# Side-chain preferences of a minibinder against a cytochrome c domain-containing protein

The target, a cytochrome c domain-containing protein from Chloroflexota, is represented by this sequence: MINGTEVPPVADLIPENISEGEQLYMEYCASCHGINLEGALNWKIPLEDGTLPPPPQDNSGHTWHHSDAILQRIVLEGGAKLYGGTMPAFDDQLTQEQAAMILDYFKSQWGKDEREYQWWITVTENK

The starting design is an 89-residue minibinder: GRVDKKRLLRILSRLDRFVAKEGINEKDKEVVRAYERVRALRYTKYKKIARAQVRYHIKNARRLLRTRKINRKVLRAMLRALKEIERSL

The two are predicted to dock like this:
């Protein structure tokens, strides 16, 4: 066990949730984050007001470095402080369940290593 | 409220025709990607979300115009389209 904690198996992704998550991503996120999750080309370089452009949501970004809880909060509440961007809050448009479906879509696009790392963070963050 | 999709698509189609005629110098991948993101506004369903996205795209196009010597007509056309979309929201 890592750090004395047993980790449950990585949960399977449910195809219906991935499909709904993709639709939500297109409707809420894609114009800024890209239809292929690729983000802005120079996403690490601040804009003129000091904020950061939309980061990638695939393997090339840093999204998989964070737990489900953190990612869900960013989607619903906006994540500007954590990442320097001006992403708006979506909590008046999306439910927690819908935010989780968007995350399932992201997870479906990650490689095995990224998915396992993010899963480990999620299941161990409160221990 | 919901985005008026017919109006949005007309504005984006006009931009697309201008860009096809003018051409993009594809060596500038950042402008190519910025154009692709503006076109992706077609997927956005709600005015509040579209308004936030359009404001980001205007800011980004202005930033690019301050630094680019190529693709300037395309960037100006993108700005005109974005301002027209913004007025419709």
């Amino acid at each position: 066990m890592i750090n004395g904690t047993e980790v449950p198996p990585v949960a399977d992704l449910i195809p219906e949730n991935i499909s709904e998550g993709e639709q939500l991503y297109m409707e809420y996120c894609a114009s800024c984050h890209g239809i292929n999750l690729e983000g802005a080309l120079n996403w690490k370089i601040p804009l003129e007001d000091g904020t950061l452009p939309p980061p990638p949501q695939d393997n090339s970004g840093h999204t998989w470095h964070h737990s489900d809880a953190i990612l869900q909060r960013i989607v619903l509440e906006g994540g500007a402080k954590l990442y320097g961007g001006t992403m708006p809050a979506f909590d008046d448009q999306l439910t927690q369940e819908q935010a989780a479906m968007i995350l399932d879509y992201f997870k479906s696009q990650w490689g095995k290593d990224e998915r396992e790392y993010q899963w480990w963070i999620t299941v161990t963050e409160n221990k | 409220g919901r985005v008026d999709k017919k109006r949005l698509l007309r504005i984006l189609s006009r931009l697309d025709r201008f860009v096809a005629k003018e051409g993009i110098n594809e060596k500038d991948k950042e402008v190519v990607r910025a154009y692709e993101r503006v076109r992706a506004l077609r997927y956005t369903k709600y005015k509040k979300i579209a308004r936030a996205q359009v404001r980001y795209h205007i800011k980004n196009a202005r930033r690019l115009l301050r630094t680019r010597k190529i693709n300037r007509k395309v960037l100006r056309a993108m700005l005109r389209a974005l301002k027209e979309i913004e007025r419709s929201l």

The site on the target comprises a helical stretch around Y28, S31 and C32 and the neighbouring loops, which carry nonpolar residues such as I35, P88 and F90 and acidic ones such as E38, E48 and D92. The binder meets it with helices 2 and 3 and the loop between them.

Every structure here, like every gain, loss or tie in binding, is computed rather than measured. Each candidate makes one mutation in the parent, the best binder design so far.

## 1. R to Q at position 37

In binder helix 2, R37 forms a salt bridge with target E38, hydrogen-bonds to S31, C32 and G39, and lies against G34. The predicted affinity of the candidate is greatly improved, and it becomes the parent.

Q37 keeps the bonds to target S31 and G39 and the G34 contact, loses the C32 bond, and meets E38 through a hydrogen bond. A shorter, neutral side chain may fit more easily against this stretch of target backbone.

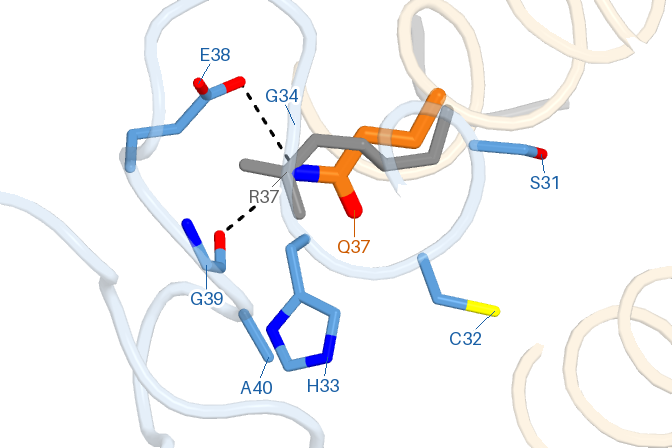
R (gray) to Q (orange) at position 37, with target residues in blue, including S31, G34, E38 and G39. These views use one predicted model apiece and draw its polar contacts as dashes; some don't hold up in repeat predictions, and the text doesn't count them.

## 2. I to M at position 49

I49, in binder helix 3, rests against target Y28, F90 and Q93. One would expect the methionine candidate to bind more weakly than the parent, so I49 stays.

M49 still meets both aromatic rings but exchanges target Q93 for P88. The site may prefer a compact, beta-branched residue to a long, flexible one.

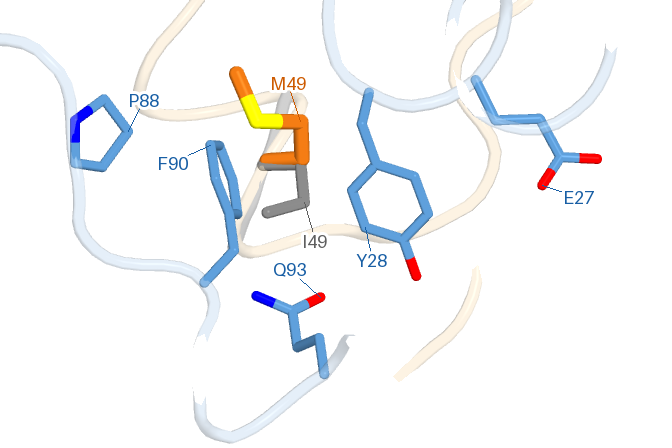
I to M at position 49, with target Y28, P88, F90 and Q93.

## 3. A to L at position 52

Binder A52 touches target P88 from helix 3. Leucine is expected to leave the strength of the complex about the same and is not adopted.

L52 also touches only that proline, so its extra bulk appears to find no new partner.

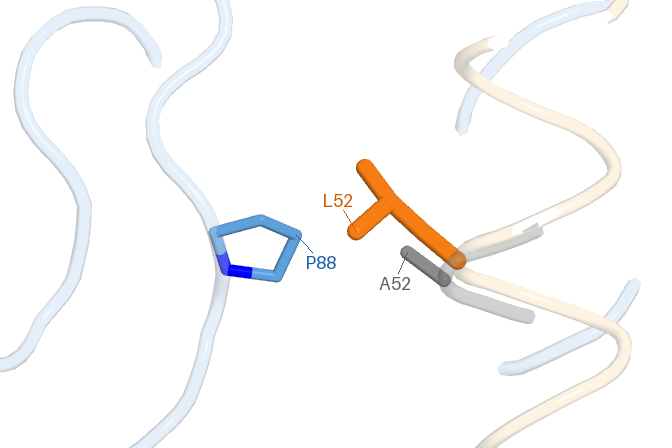
A to L at position 52, beside target P88.

## 4. T to D at position 44

T44, in the binder's loop, only grazes target E27. With aspartate, predicted affinity is severely compromised, and the parent stands.

The candidate cannot be placed reliably on the target, so its contacts are unknown. Repulsion from target E27 is one possible cause.

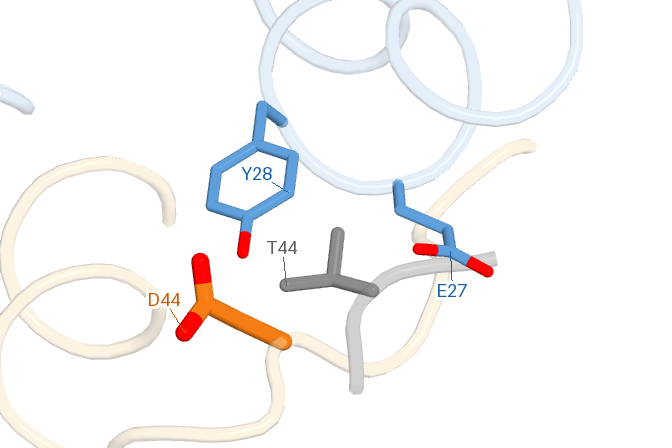
T to D at position 44, laid onto the parent's pose, near target E27 and Y28.

## 5. Q to T at position 53

From binder helix 3, Q53 hydrogen-bonds to the backbone of target Y28 and lies against S31 and C32. One would expect the threonine candidate to bind far more weakly, and it is dropped.

T53 bonds to target S31 instead of Y28. Although new contacts appear elsewhere, binder Q37 and H57 lose hydrogen bonds to S31, and binder Y56 leaves target C32. A branch so near the backbone may disturb the arrangement around the serine.

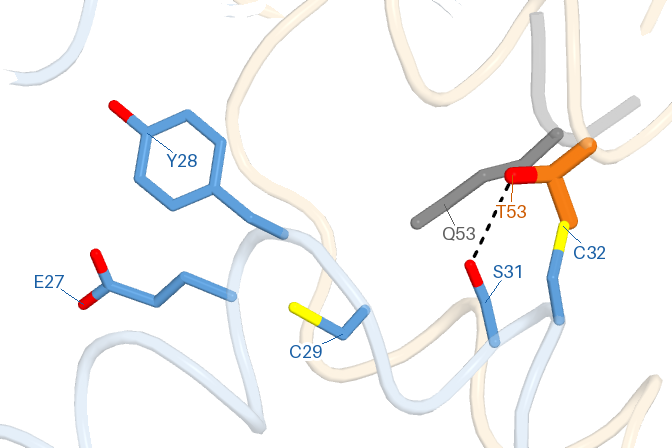
Q to T at position 53, with target Y28, S31 and C32.

## 6. K to R at position 45

K45, in the binder's loop, forms a salt bridge with target E27. Arginine is expected to leave the complex about as stable, and lysine is retained.

R45 makes the same bridge, suggesting that either positive side chain serves.

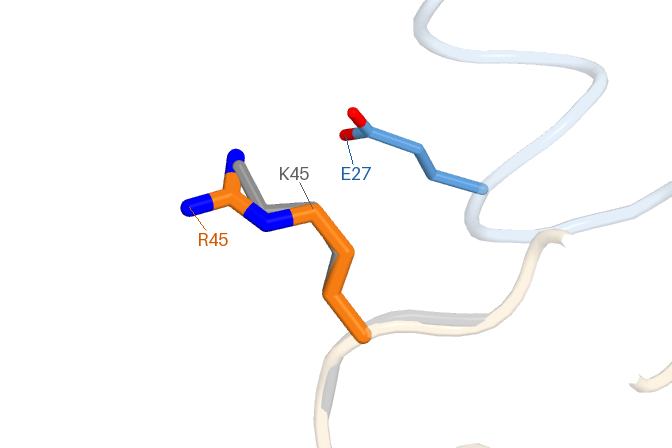
K to R at position 45, beside target E27.

## 7. L to D at position 41

The binder's L41, in helix 2, leans on target S31. Modelled affinity falls sharply with aspartate, and the mutation is discarded.

No dependable model of the complex emerges. Placing a charge where a nonpolar side chain meets the target probably carries a high cost in lost hydration.

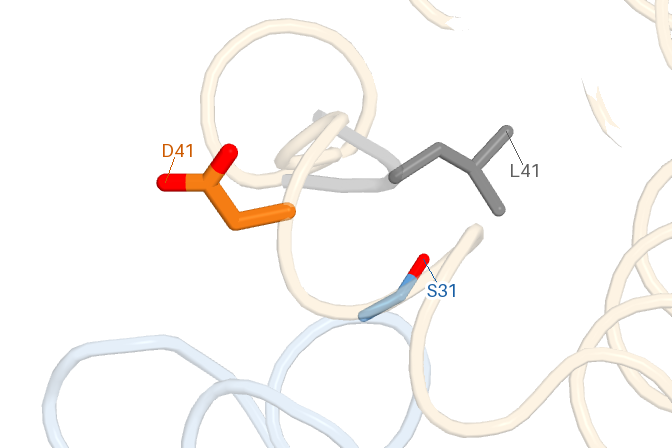
L to D at position 41, laid onto the parent's pose, near target S31.

## 8. H to T at position 57

H57, in binder helix 3, hydrogen-bonds to the backbone and side chain of target S31. One would expect much weaker binding from the threonine candidate, so histidine stays.

The bound arrangement is uncertain, but threonine is plausibly too short to reproduce the bonds made by the histidine ring.

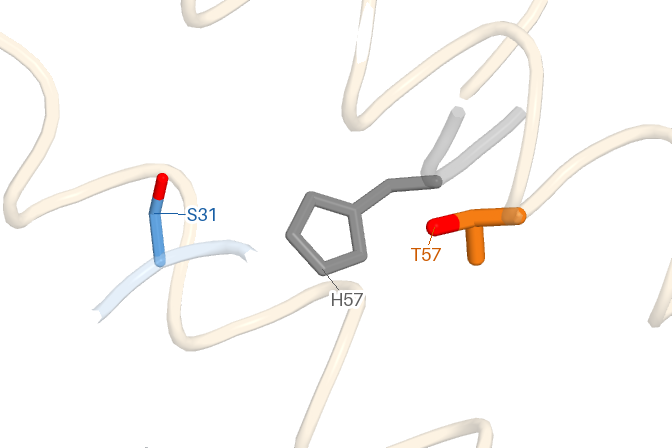
H to T at position 57, with target S31.

## 9. I to T at position 49

The parent still sets I49 against target Y28, F90 and Q93. Threonine is expected to strengthen the complex and is carried forward.

T49 keeps the aromatic contacts and hydrogen-bonds to target Q93. Unlike methionine, it preserves the beta branch of isoleucine, and its hydroxyl seems suited to the polar edge of this patch.

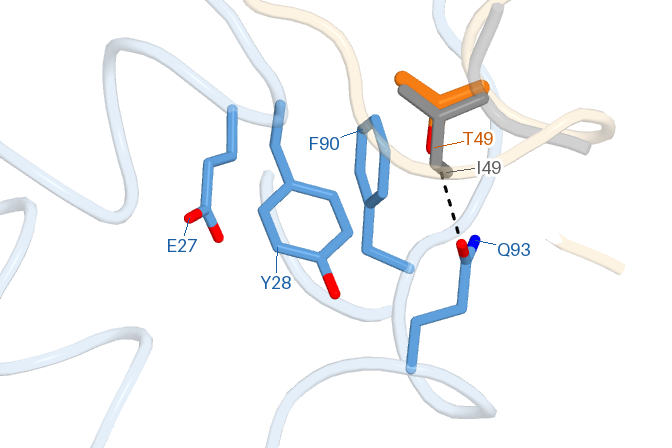
I to T at position 49, with target Y28, F90 and Q93.

## 10. Y to I at position 43

Y43, in binder helix 2, covers target M26 and I35. Predicted affinity is heavily compromised by isoleucine, and tyrosine remains.

I43 touches the same residues, while binder L41 parts from target S31. The tyrosine's shape may help seat the helix, though these contacts hardly explain so large a loss.

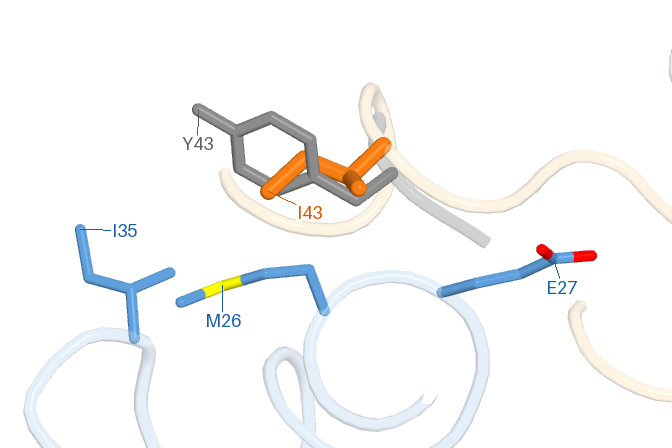
Y to I at position 43, with target M26, E27 and I35.

## 11. Q to S at position 53

Binder Q53 reaches past target S31 and C32 to the backbone of Y28. One would expect the serine candidate to bind about as tightly as the parent, which is kept.

S53 hydrogen-bonds to target S31, and binder K48 gains a bond to the backbone of target A89. These may offset contacts lost by binder Q37, T49 and Y56. Since serine is tolerated, threonine's difficulty more likely lies in its branching than in its short reach.

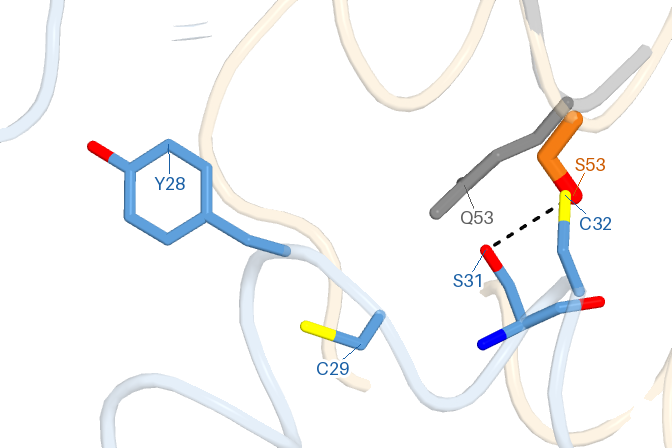
Q to S at position 53, with target Y28, S31 and C32.

## 12. Q to R at position 37

This mutation restores the starting residue where binder Q37 bonds to target S31, E38 and G39. It is expected to weaken the complex greatly, so Q37 stays.

R37 regains its salt bridge, but binder R33 loses its hold on target E38, and binder E30 leaves target L41. The long arginine may make its contacts at the expense of its neighbours in helix 2.

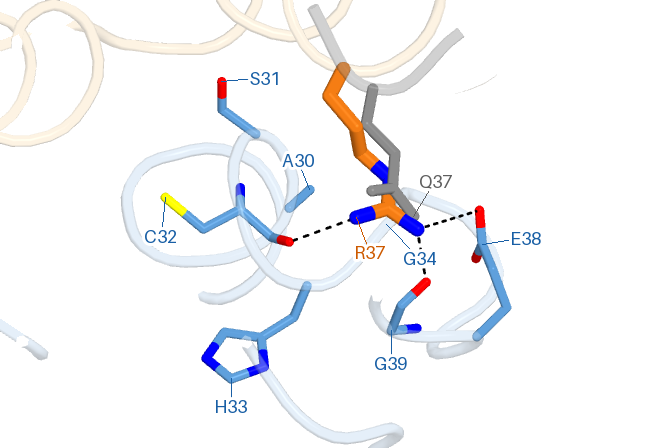
Q to R at position 37, with target S31, C32, E38 and G39.

## 13. Y to E at position 46

Y46, in the binder's loop, lies against target Y28. Predicted affinity improves with glutamate, and this candidate becomes the parent.

E46 keeps that contact, while binder K48 now settles against target D92 and Q93. Removing the bulky ring may let the start of helix 3 sit closer.

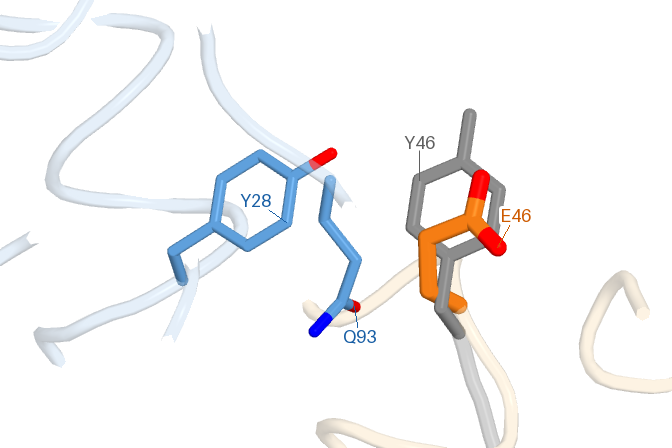
Y to E at position 46, with target Y28 and Q93.

## 14. Q to R at position 37

In the parent carrying E46, Q37 still bonds to target S31, E38 and G39. One would expect the arginine candidate to bind far more weakly, and it is set aside.

The salt bridge returns, but binder E30 loses target L41 and N42, and binder R33 loses its bond to the E38 backbone. The repetition supports the inference that arginine unsettles this part of helix 2.

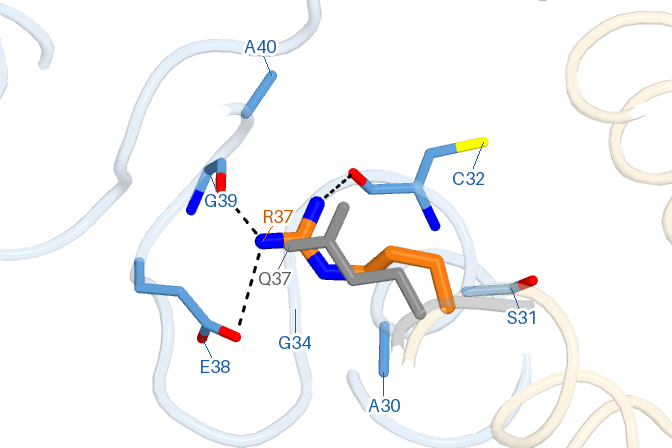
Q to R at position 37, with target S31, G34, E38 and G39.

## 15. E to Q at position 46

Binder E46 touches target Y28. Its neutral counterpart, glutamine, is expected to leave binding essentially unchanged, and E46 is retained.

Q46 makes the same contact, so the earlier gain at this position probably does not depend on negative charge.

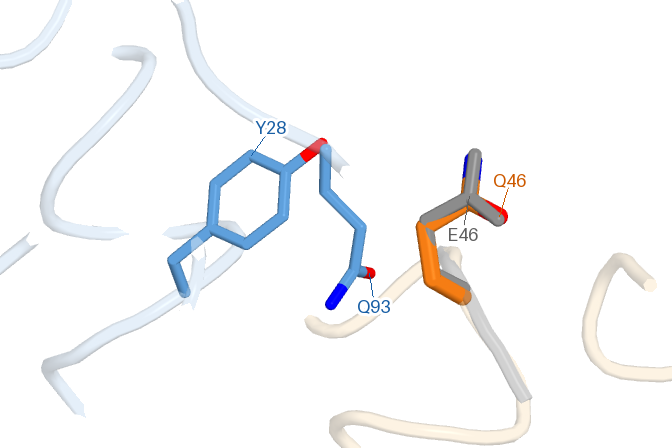
E to Q at position 46, with target Y28 and Q93.

## 16. Y to W at position 43

Binder Y43 rests on the nonpolar side chains of target M26 and I35. Computed affinity drops steeply with tryptophan, and the parent stands.

W43 instead meets target L52 and H62, hydrogen-bonding to the latter, while binder R33 and Q37 lose bonds to target E38. The larger ring apparently fails to fit the original patch, so aromatic character alone seems insufficient.

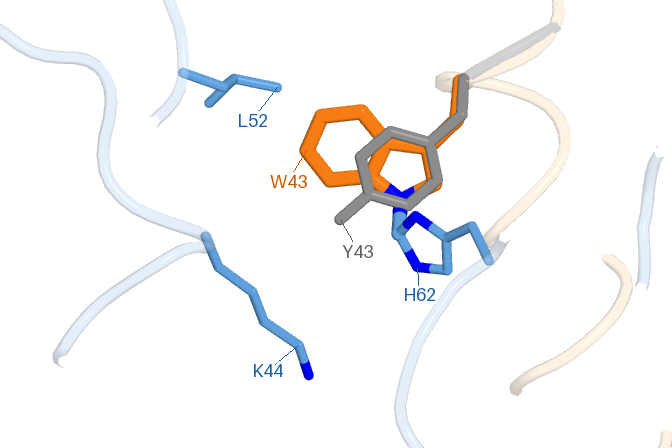
Y to W at position 43, with the parent laid onto the new pose, near target K44, L52 and H62.

## 17. R to K at position 66

R66, in binder helix 3, forms a salt bridge with target E48. One would expect the lysine candidate to bind about as tightly, and it is not taken up.

K66 keeps the bridge and lies against the glutamate. As at position 45, the two basic residues seem interchangeable.

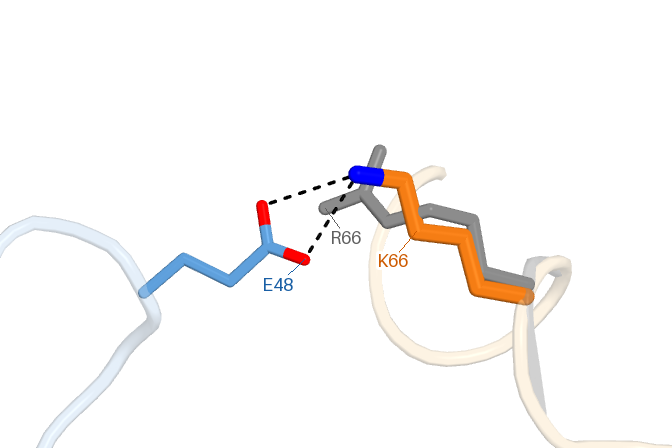
R to K at position 66, beside target E48.

## 18. Y to E at position 56

Y56, in binder helix 3, presses against target C32 and P54. Glutamate is expected to weaken the complex severely, so tyrosine is kept.

E56 retains target C32 and bonds to T86 but loses P54, and contacts shift as far away as binder R33 and Q37. A carboxylate is probably a poor substitute for a ring on this nonpolar surface.

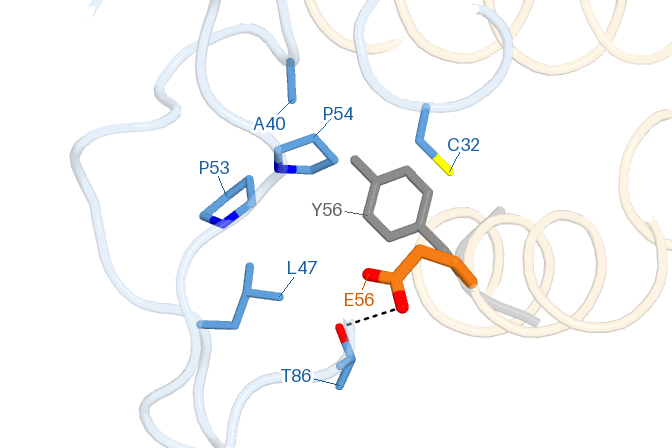
Y to E at position 56, with target C32, P54 and T86.

## 19. A to V at position 40

The binder's A40, in helix 2, sits against target S31. Predicted affinity is compromised by valine, and alanine remains.

V40 additionally reaches target A30 and I35, but binder R33 and Q37 lose contacts with the adjoining target loop. The larger side chain may wedge the helix away.

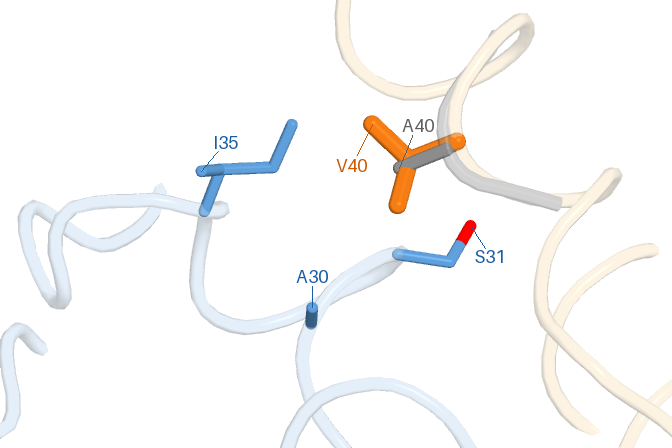
A to V at position 40, with target A30, S31 and I35.

## The final design and what the target favors

The best design overall is candidate 13, which combines R to Q at position 37, Y to E at position 46 and I to T at position 49. Its interface is modelled with confidence, and it is predicted to bind far more tightly than the starting design.

Its sequence is: GRVDKKRLLRILSRLDRFVAKEGINEKDKEVVRAYEQVRALRYTKEKKTARAQVRYHIKNARRLLRTRKINRKVLRAMLRALKEIERSL

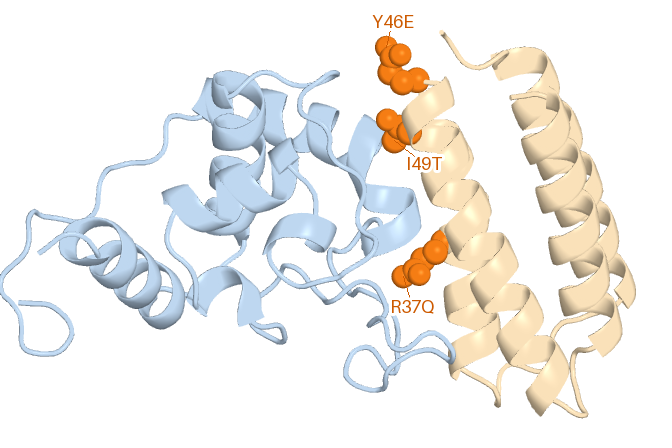
The final complex, with the target in pale blue, the binder in pale orange and the mutated side chains as orange spheres.

The predictions favor a close fit around target S31, with a small alanine at binder position 40, a nonpolar leucine at 41, a hydrogen-bonding histidine at 57, and glutamine or serine at 53. Glutamine is strongly preferred to arginine at 37, despite the nearby target E38. Tyrosines at 43 and 56 cover the flanking nonpolar patches. Near target Y28, the favored residues are a compact, polar threonine at 49 and glutamate or glutamine at 46. Either lysine or arginine serves at 45 and 66, opposite target E27 and E48.

The same predictions argue against aspartate at 41 or 44, glutamate at 56, threonine at 53 or 57, isoleucine or tryptophan at 43, methionine at 49 and valine at 40. On this target, they tend to favor a side chain that preserves its neighbours' contacts over one that adds contacts of its own at their expense.